Student: The target is a DUF3630 domain-containing protein from Colwelliaceae: MTNVSKCQLTDDALVLINFNFNWHQDDIRDLATNVFSLLPEHRIIEHIVGADREYYRFKFLSEYLILHFESYSNSCWLEAEDQLENPALAIIATQLNNAIN

The starting nanobody, numbered sequentially along its chain, is: QVQLQESGGGLVQAGGSLRLSCAASGRTFRRYDMGWFRQAPGKEREFVATVRSPFGTLVYADFVKGRFTLSRDNAKNMVYLQMNSLKPEDTAVYYCGAARLRNGADYIGGYDYWGQGTQVTVSS

Computed backbone of the complex, before any changes:
Amino acid sequence: MTNVSKCQLTDDALVLINFNFNWHQDDIRDLATNVFSLLPEHRIIEHIVGADREYYRFKFLSEYLILHFESYSNSCWLEAEDQLENPALAIIATQLNNAIN
Amino acid sequence: QVQLQESGGGLVQAGGSLRLSCAASGRTFRRYDMGWFRQAPGKEREFVATVRSPFGTLVYADFVKGRFTLSRDNAKNMVYLQMNSLKPEDTAVYYCGAARLRNGADYIGGYDYWGQGTQVTVSS
Repeated sequence: MTNVSKCQLTDDALVLINFNFNWHQDDIRDLATNVFSLLPEHRIIEHIVGADREYYRFKFLSEYLILHFESYSNSCWLEAEDQLENPALAIIATQLNNAIN
Repeated sequence: QVQLQESGGGLVQAGGSLRLSCAASGRTFRRYDMGWFRQAPGKEREFVATVRSPFGTLVYADFVKGRFTLSRDNAKNMVYLQMNSLKPEDTAVYYCGAARLRNGADYIGGYDYWGQGTQVTVSS
């Protein structure tokens, strides 16, 4: 079972992720765990906690990516670290969408 | 690496308006939080406003809320600060800053790149 309720790869090369409830900052660890459980053979490199933002830098499919959480706006998104178009993004979006239901 | 250049400063009478611009270079402008800070003579640089990437979330310092409007144009790599109802206490050098992967909203230490500043002088 997943908390992810919607996942969309945008024209700006972001994977937007929505969850099925209104979350706040102390939920982020559990939400991130749920997202990463859907990405086989990922490797978390660092987790940075700010005042109302957190991010996880991770490796997946030989790419470096960043999973962001902004608690103030209830926003979660994923991007490539180099910020250029990256084929891992479409794969991630597909894997997350396949888990929705 | 991002390079920032402010413009649009000048002399204006109290009650007047100015529009500051910040031109950014770099391939990944749309991924940066972009903010304005100001520094009056003898004071520390203080937060004015930021627009967060990627959704355009706006954060304003309490003292400027309602008078200033921040916007960004990702296609032109531009950030704008529309300043209305200016007061003599708004006189300062205004700096554009860019932040990535940091909690950079109203925190000066979260900004990695800065412009050289543009002077705003509000006369009474």

Tutor: All the structures and effects here are computed, with each predicted complex scored at its interface and nothing measured.

Student: What happens with R31Y in CDR1 plus P54F, F55Y and T57H in CDR2?

Tutor: The modelled interface deteriorates sharply. Originally, the binder's R31 pairs with target E79 and hydrogen-bonds to the backbone of target D12 and A13. Its P54 and F55 cover a hydrophobic patch of target L14, L16 and W77, while its T57 only grazes target E70. The variant cannot be placed reliably, and no single mutation can be blamed.

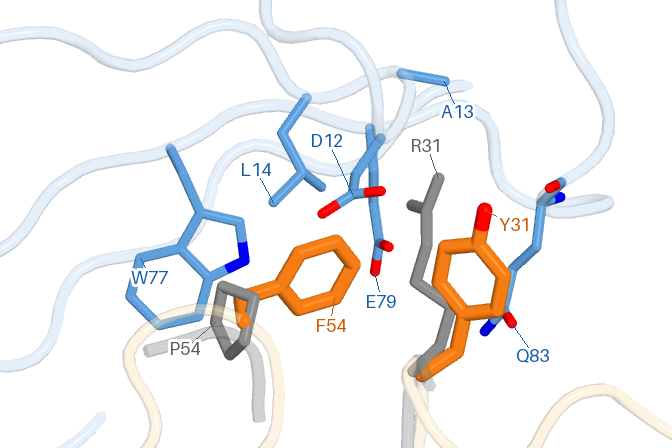
R31Y and P54F are laid onto the earlier pose near target D12, L14, W77 and E79, with old side chains gray, new ones orange and target residues blue. Here and below, any dashes link polar atoms that lie close in one sampled model; the text counts only contacts that most of the models share.

Student: And R52G in CDR2, with R100K, N103F and G109E in CDR3?

Tutor: That design is inferior by the score. Glycine gives up binder R52's salt bridges to target D52 and E70. Lysine keeps a hydrogen bond to the backbone of target E81 but loses the pairing with E79. The phenylalanine gains contact with target I48 and G50, and the glutamate finds no steady partner. The lost charge pairs may outweigh the gains.

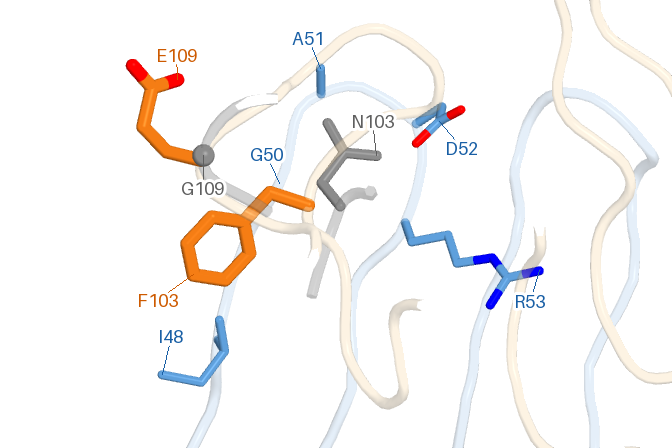
N103F and G109E are shown with target I48, G50, A51, D52 and R53.

Student: What about R52K, R100Y, L101I and N103I?

Tutor: The predicted effect is negative. These disturb both arginines' salt bridges and binder L101's packing against target Y55 and I66, but with no trustworthy pose, the cause stays open.

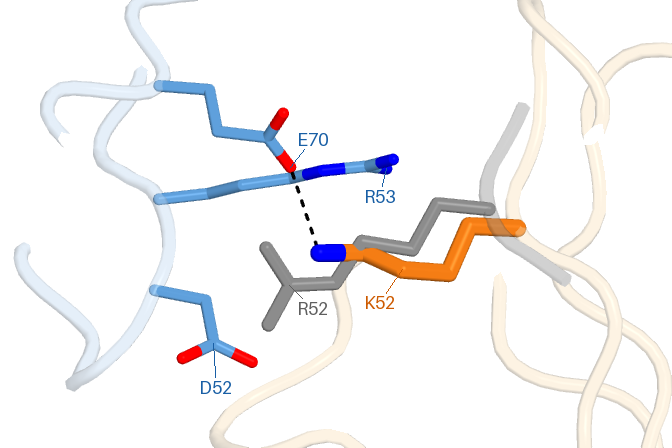
R52K is shown with target D52, R53 and E70.

Student: What does S53A in CDR2 do alone?

Tutor: The modelled interface improves, making this the incumbent, the best design so far. Either residue hydrogen-bonds to target R53 through its backbone, so the hydroxyl seems dispensable. Elsewhere, binder R31 gains a salt bridge to target D12 and packing on L14, while binder D33 loses its pairing with target R53. The benefit may be indirect.

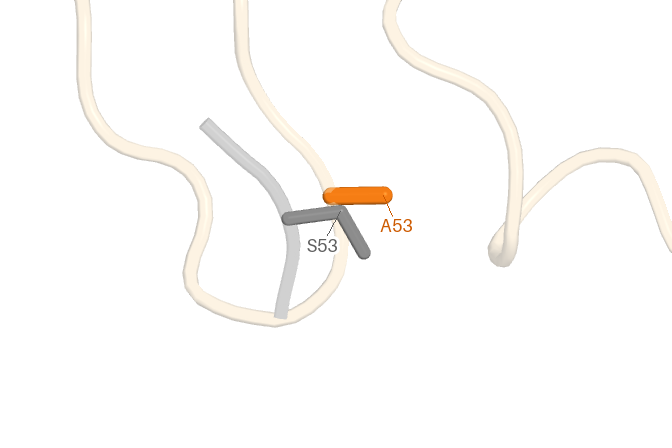
S53A is shown, with no target residue near enough to draw.

Student: And A53G at the same position?

Tutor: It is far inferior by the score. The backbone bond to target R53 disappears, the pose shifts, and binder R31 separates from target D12. Glycine may leave the loop too flexible.

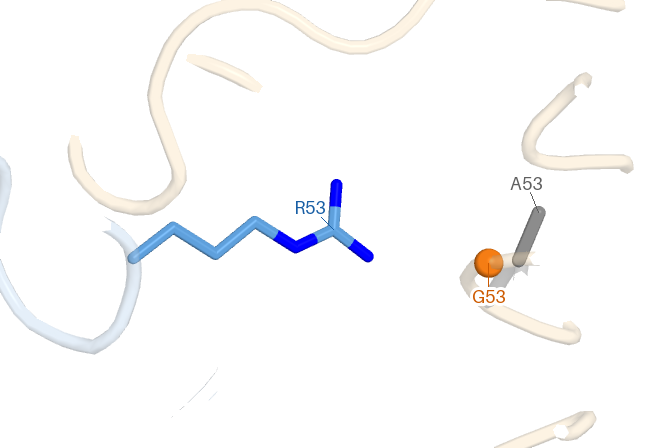
A53G is shown near target R53, with the old binder laid onto the new pose.

Student: How about T28Q in CDR1, with A53L, F55S and N103Y?

Tutor: The predicted effect is strongly negative. Glutamine retains contact with target L84 but not Q83, leucine keeps the backbone bond, and tyrosine hardly reaches the target. Serine hydrogen-bonds to target E70 but abandons L16 and W77. Uncovering that hydrophobic surface is a plausible cost, though it is not isolated here.

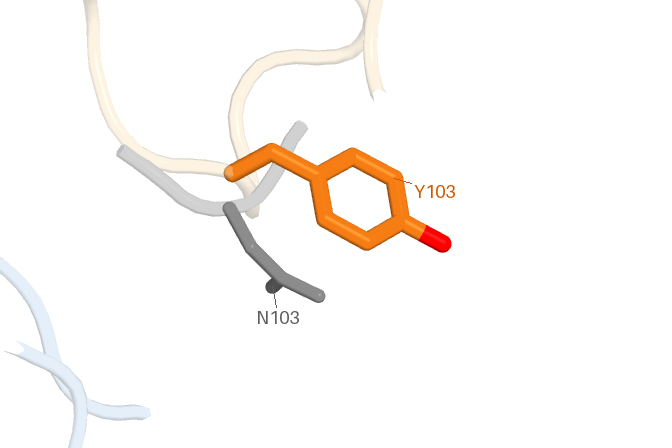
N103Y is shown with the old binder laid onto the new pose and no target residue in range.

Student: What if N103F is the only mutation?

Tutor: The modelled interface deteriorates. The asparagine rests against target G50, whereas the ring merely brushes target D52, and binder R31 loses its salt bridge to target D12. Extra bulk alone apparently does not secure this part of CDR3.

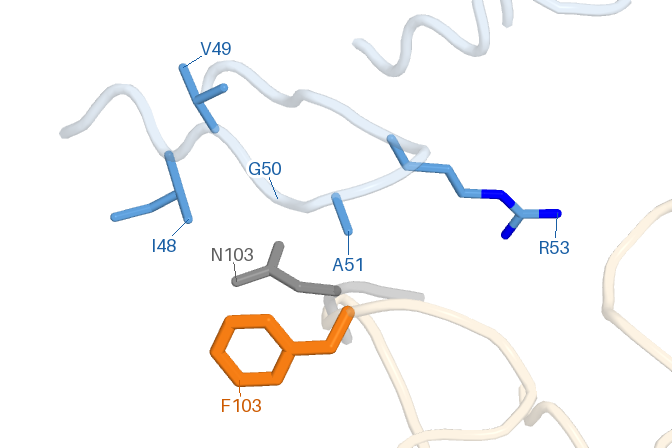
N103F is shown with target I48, V49, G50, A51 and R53.

Student: Suppose it comes with R52G, A53R and G104S?

Tutor: The result is inferior by the score. The phenylalanine now lies against target I48 and G50, with backbone bonds to target A51, D52 and R53, and the serine bonds to A51's backbone. The new arginine pairs with target E79 but sits near the target's own positive R53. That repulsion and the loss of binder R52's salt bridges may cancel the gains.

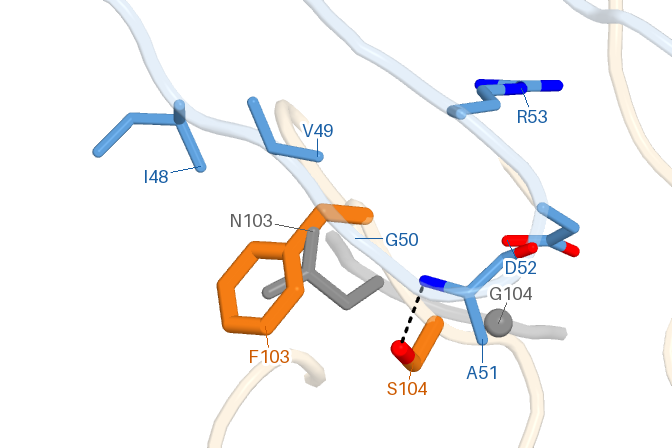
N103F and G104S are shown with target I48, G50, A51, D52 and R53.

Student: How does L101I in CDR3 fare?

Tutor: Its predicted effect is negative. Leucine touches both Y55 and I66 on the target's strands, and isoleucine keeps only Y55. Branching closer to the backbone probably fits this spot less well.

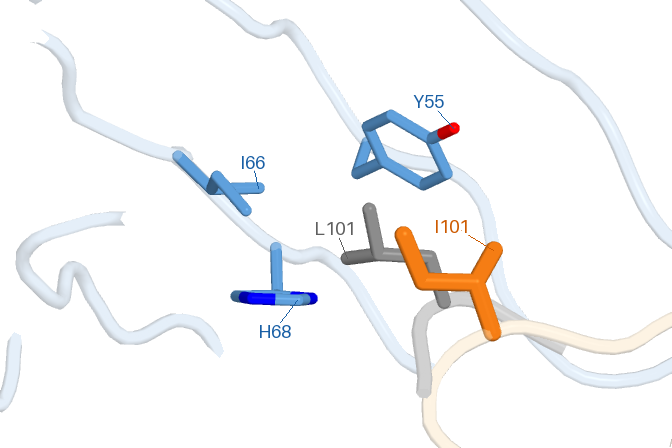
L101I is shown with target Y55, I66 and H68.

Student: And T28N in CDR1?

Tutor: It is superior by the score and joins S53A in the incumbent. Threonine rests on target Q83 and L84. Asparagine keeps L84 and adds a hydrogen bond to the backbone of target D82. Binder R27 and R30 also gain salt bridges to target D82 and E85, respectively, so the short amide may settle CDR1 against this acidic loop.

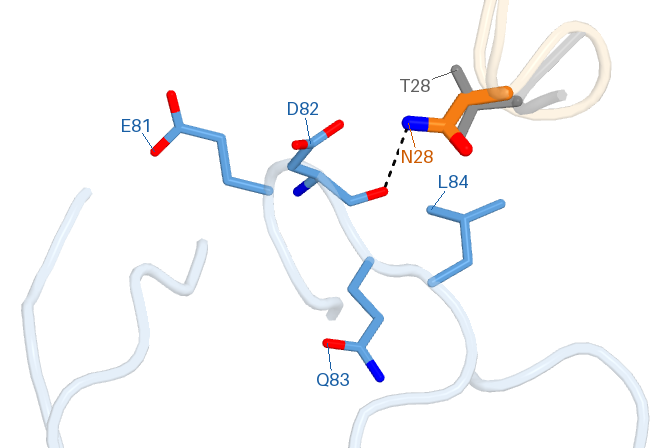
T28N is shown with target E81, D82, Q83 and L84.

Student: What about R102G, N103M, G104H and I108V, all in CDR3?

Tutor: The modelled interface improves, and all four enter the incumbent. Previously these positions hardly engage the target. Now the flexible methionine lies along target I48, V49, G50, R53, E54 and Y55, making backbone bonds with A51 and D52. The histidine rests on target A51 and bonds to its backbone. Glycine only skims target R53, and valine has no lasting contact. The new packing is a likely contributor, but this design cannot divide the credit.

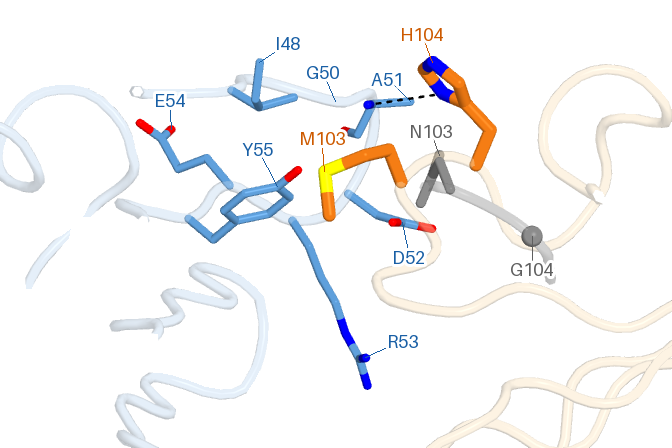
N103M and G104H are shown with target I48, G50, A51, D52, R53, E54 and Y55.

Student: What does R100Y do to that CDR3?

Tutor: The predicted effect is negative. Arginine pairs with target E79 and bonds to the backbone of E81, while neutral tyrosine holds neither. Binder R27 and N28 also let go of target D82, suggesting that the arginine helps position CDR1.

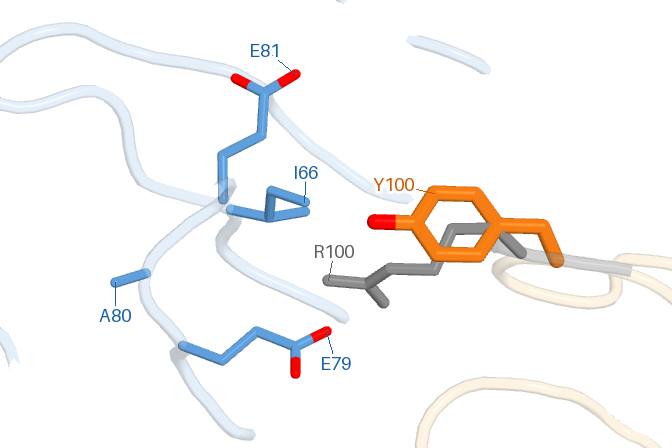
R100Y is shown with target I66, E79, A80 and E81.

Student: And R52Y in CDR2?

Tutor: The modelled interface deteriorates greatly. Tyrosine still packs against target R53 and removes a clash of like charges there, but the salt bridge to target D52 becomes a hydrogen bond. CDR1 contacts with target D82 vanish too. The charge pair seems worth the nearby repulsion.

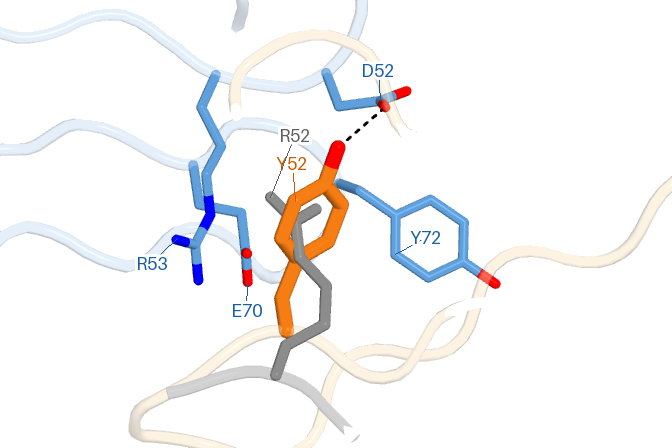
R52Y is shown with target D52, R53, E70 and Y72.

Student: How about R30Y in CDR1?

Tutor: It is inferior by the score. Tyrosine keeps contact with target L84 and bonds to the backbone of target D12, but binder positions 30 and 31 both lose their salt bridges to D12. Positive charge appears to suit this acidic spot better.

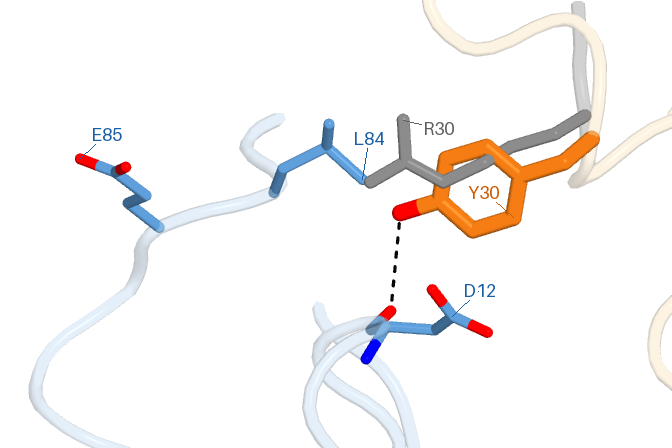
R30Y is shown with target D12, L84 and E85.

Student: What happens with R100I?

Tutor: The predicted effect is strongly negative. Isoleucine cannot replace the polar bonds to target E79 and E81 and finds no stable contact of its own. Binder N28 again leaves target D82 and L84.

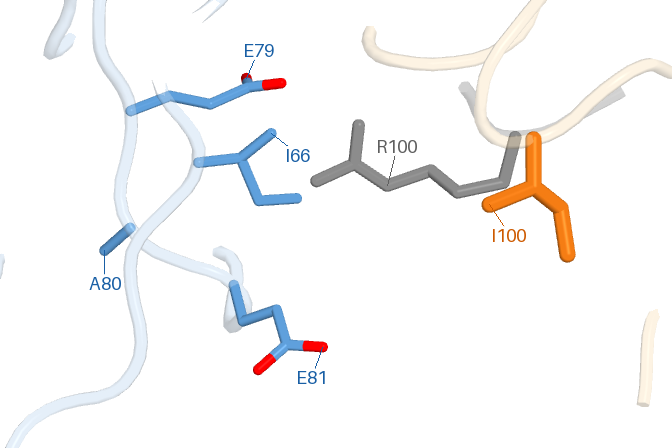
R100I is shown with target I66, E79, A80 and E81.

Student: And F55P in CDR2?

Tutor: That design is far inferior by the score. Phenylalanine spans target L16 and W77, whereas proline touches S75 and W77 and misses L16. Its smaller ring probably covers the patch poorly, and its rigid backbone may reshape the loop.

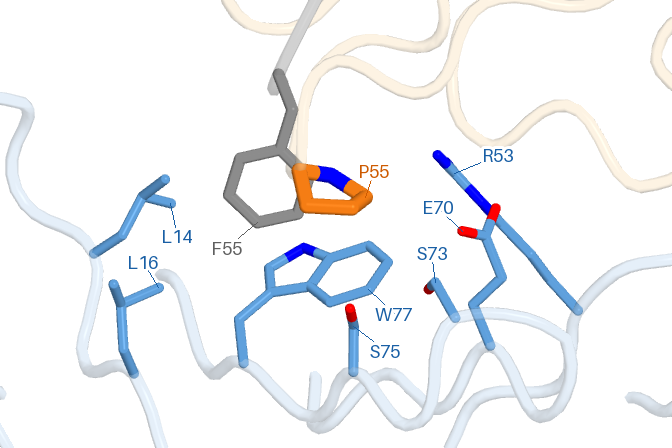
F55P is shown with target L14, L16, S75 and W77.

Student: What about a polar residue, with R100N?

Tutor: The modelled interface deteriorates markedly. Short, uncharged asparagine keeps neither bond to target E79 and E81, and CDR1 again releases target D82. Together with tyrosine and isoleucine, it suggests a need for both reach and positive charge.

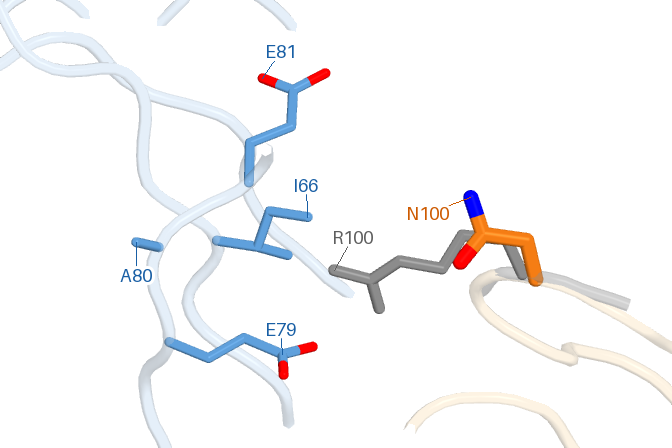
R100N is shown with target I66, E79, A80 and E81.

Student: How does P54A in CDR2 compare?

Tutor: Its predicted effect is large and negative. Alanine stays against target W77 but loses L14, and CDR1's salt bridges to target D82 and from binder R31 to target D12 break. Proline likely supplies both hydrophobic contact and a suitable turn.

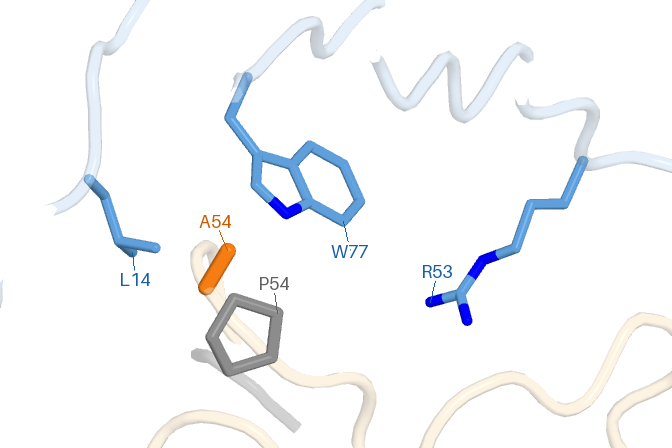
P54A is shown with target L14, R53 and W77.

Student: And G102R, which restores the original CDR3 residue?

Tutor: It is inferior by the score, so glycine contributes in this setting. Both residues only graze target R53, and the contacts do not explain the difference.

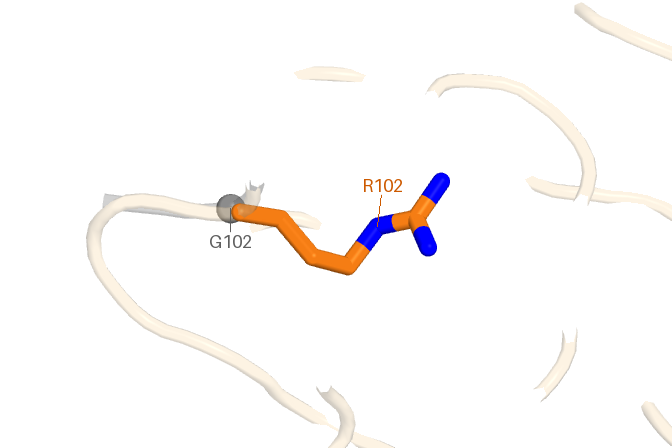
G102R is shown, with no target residue close enough to draw.

Student: Which design is best overall?

Tutor: The incumbent carrying T28N, S53A, R102G, N103M, G104H and I108V. It is far superior to the start by the score, and its interface is predicted with confidence: QVQLQESGGGLVQAGGSLRLSCAASGRNFRRYDMGWFRQAPGKEREFVATVRAPFGTLVYADFVKGRFTLSRDNAKNMVYLQMNSLKPEDTAVYYCGAARLGMHADYVGGYDYWGQGTQVTVSS

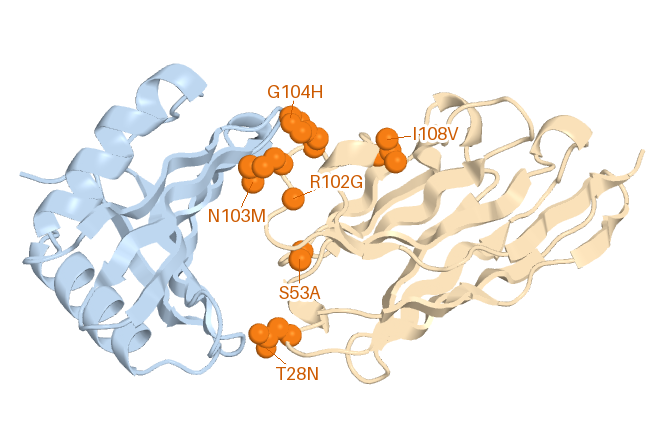
The final complex has the target in pale blue, the binder in pale orange and the side chains changed from the start as orange spheres.

Student: So what does this target want from a binder?

Tutor: The predictions favor arginines facing its acidic residues: binder R30 at target D12, R52 at D52, and R100 at E79. Binder R27 and R31 add further charge pairs, though neither is varied alone. They favor proline and phenylalanine at binder 54 and 55 over the target's L14, L16 and W77, and leucine at binder 101 against target Y55 and I66.

Around those anchors, the binder does best with asparagine at 28, alanine at 53 and glycine at 102. Methionine at 103 and histidine at 104 fit the target's stretch from I48 to Y55, although they are supported only as part of a group.

The predictions argue against neutralizing binder R30, R52 or R100, shrinking its hydrophobic residues at 54 and 55, or placing glycine at 53, isoleucine at 101 or phenylalanine at 103.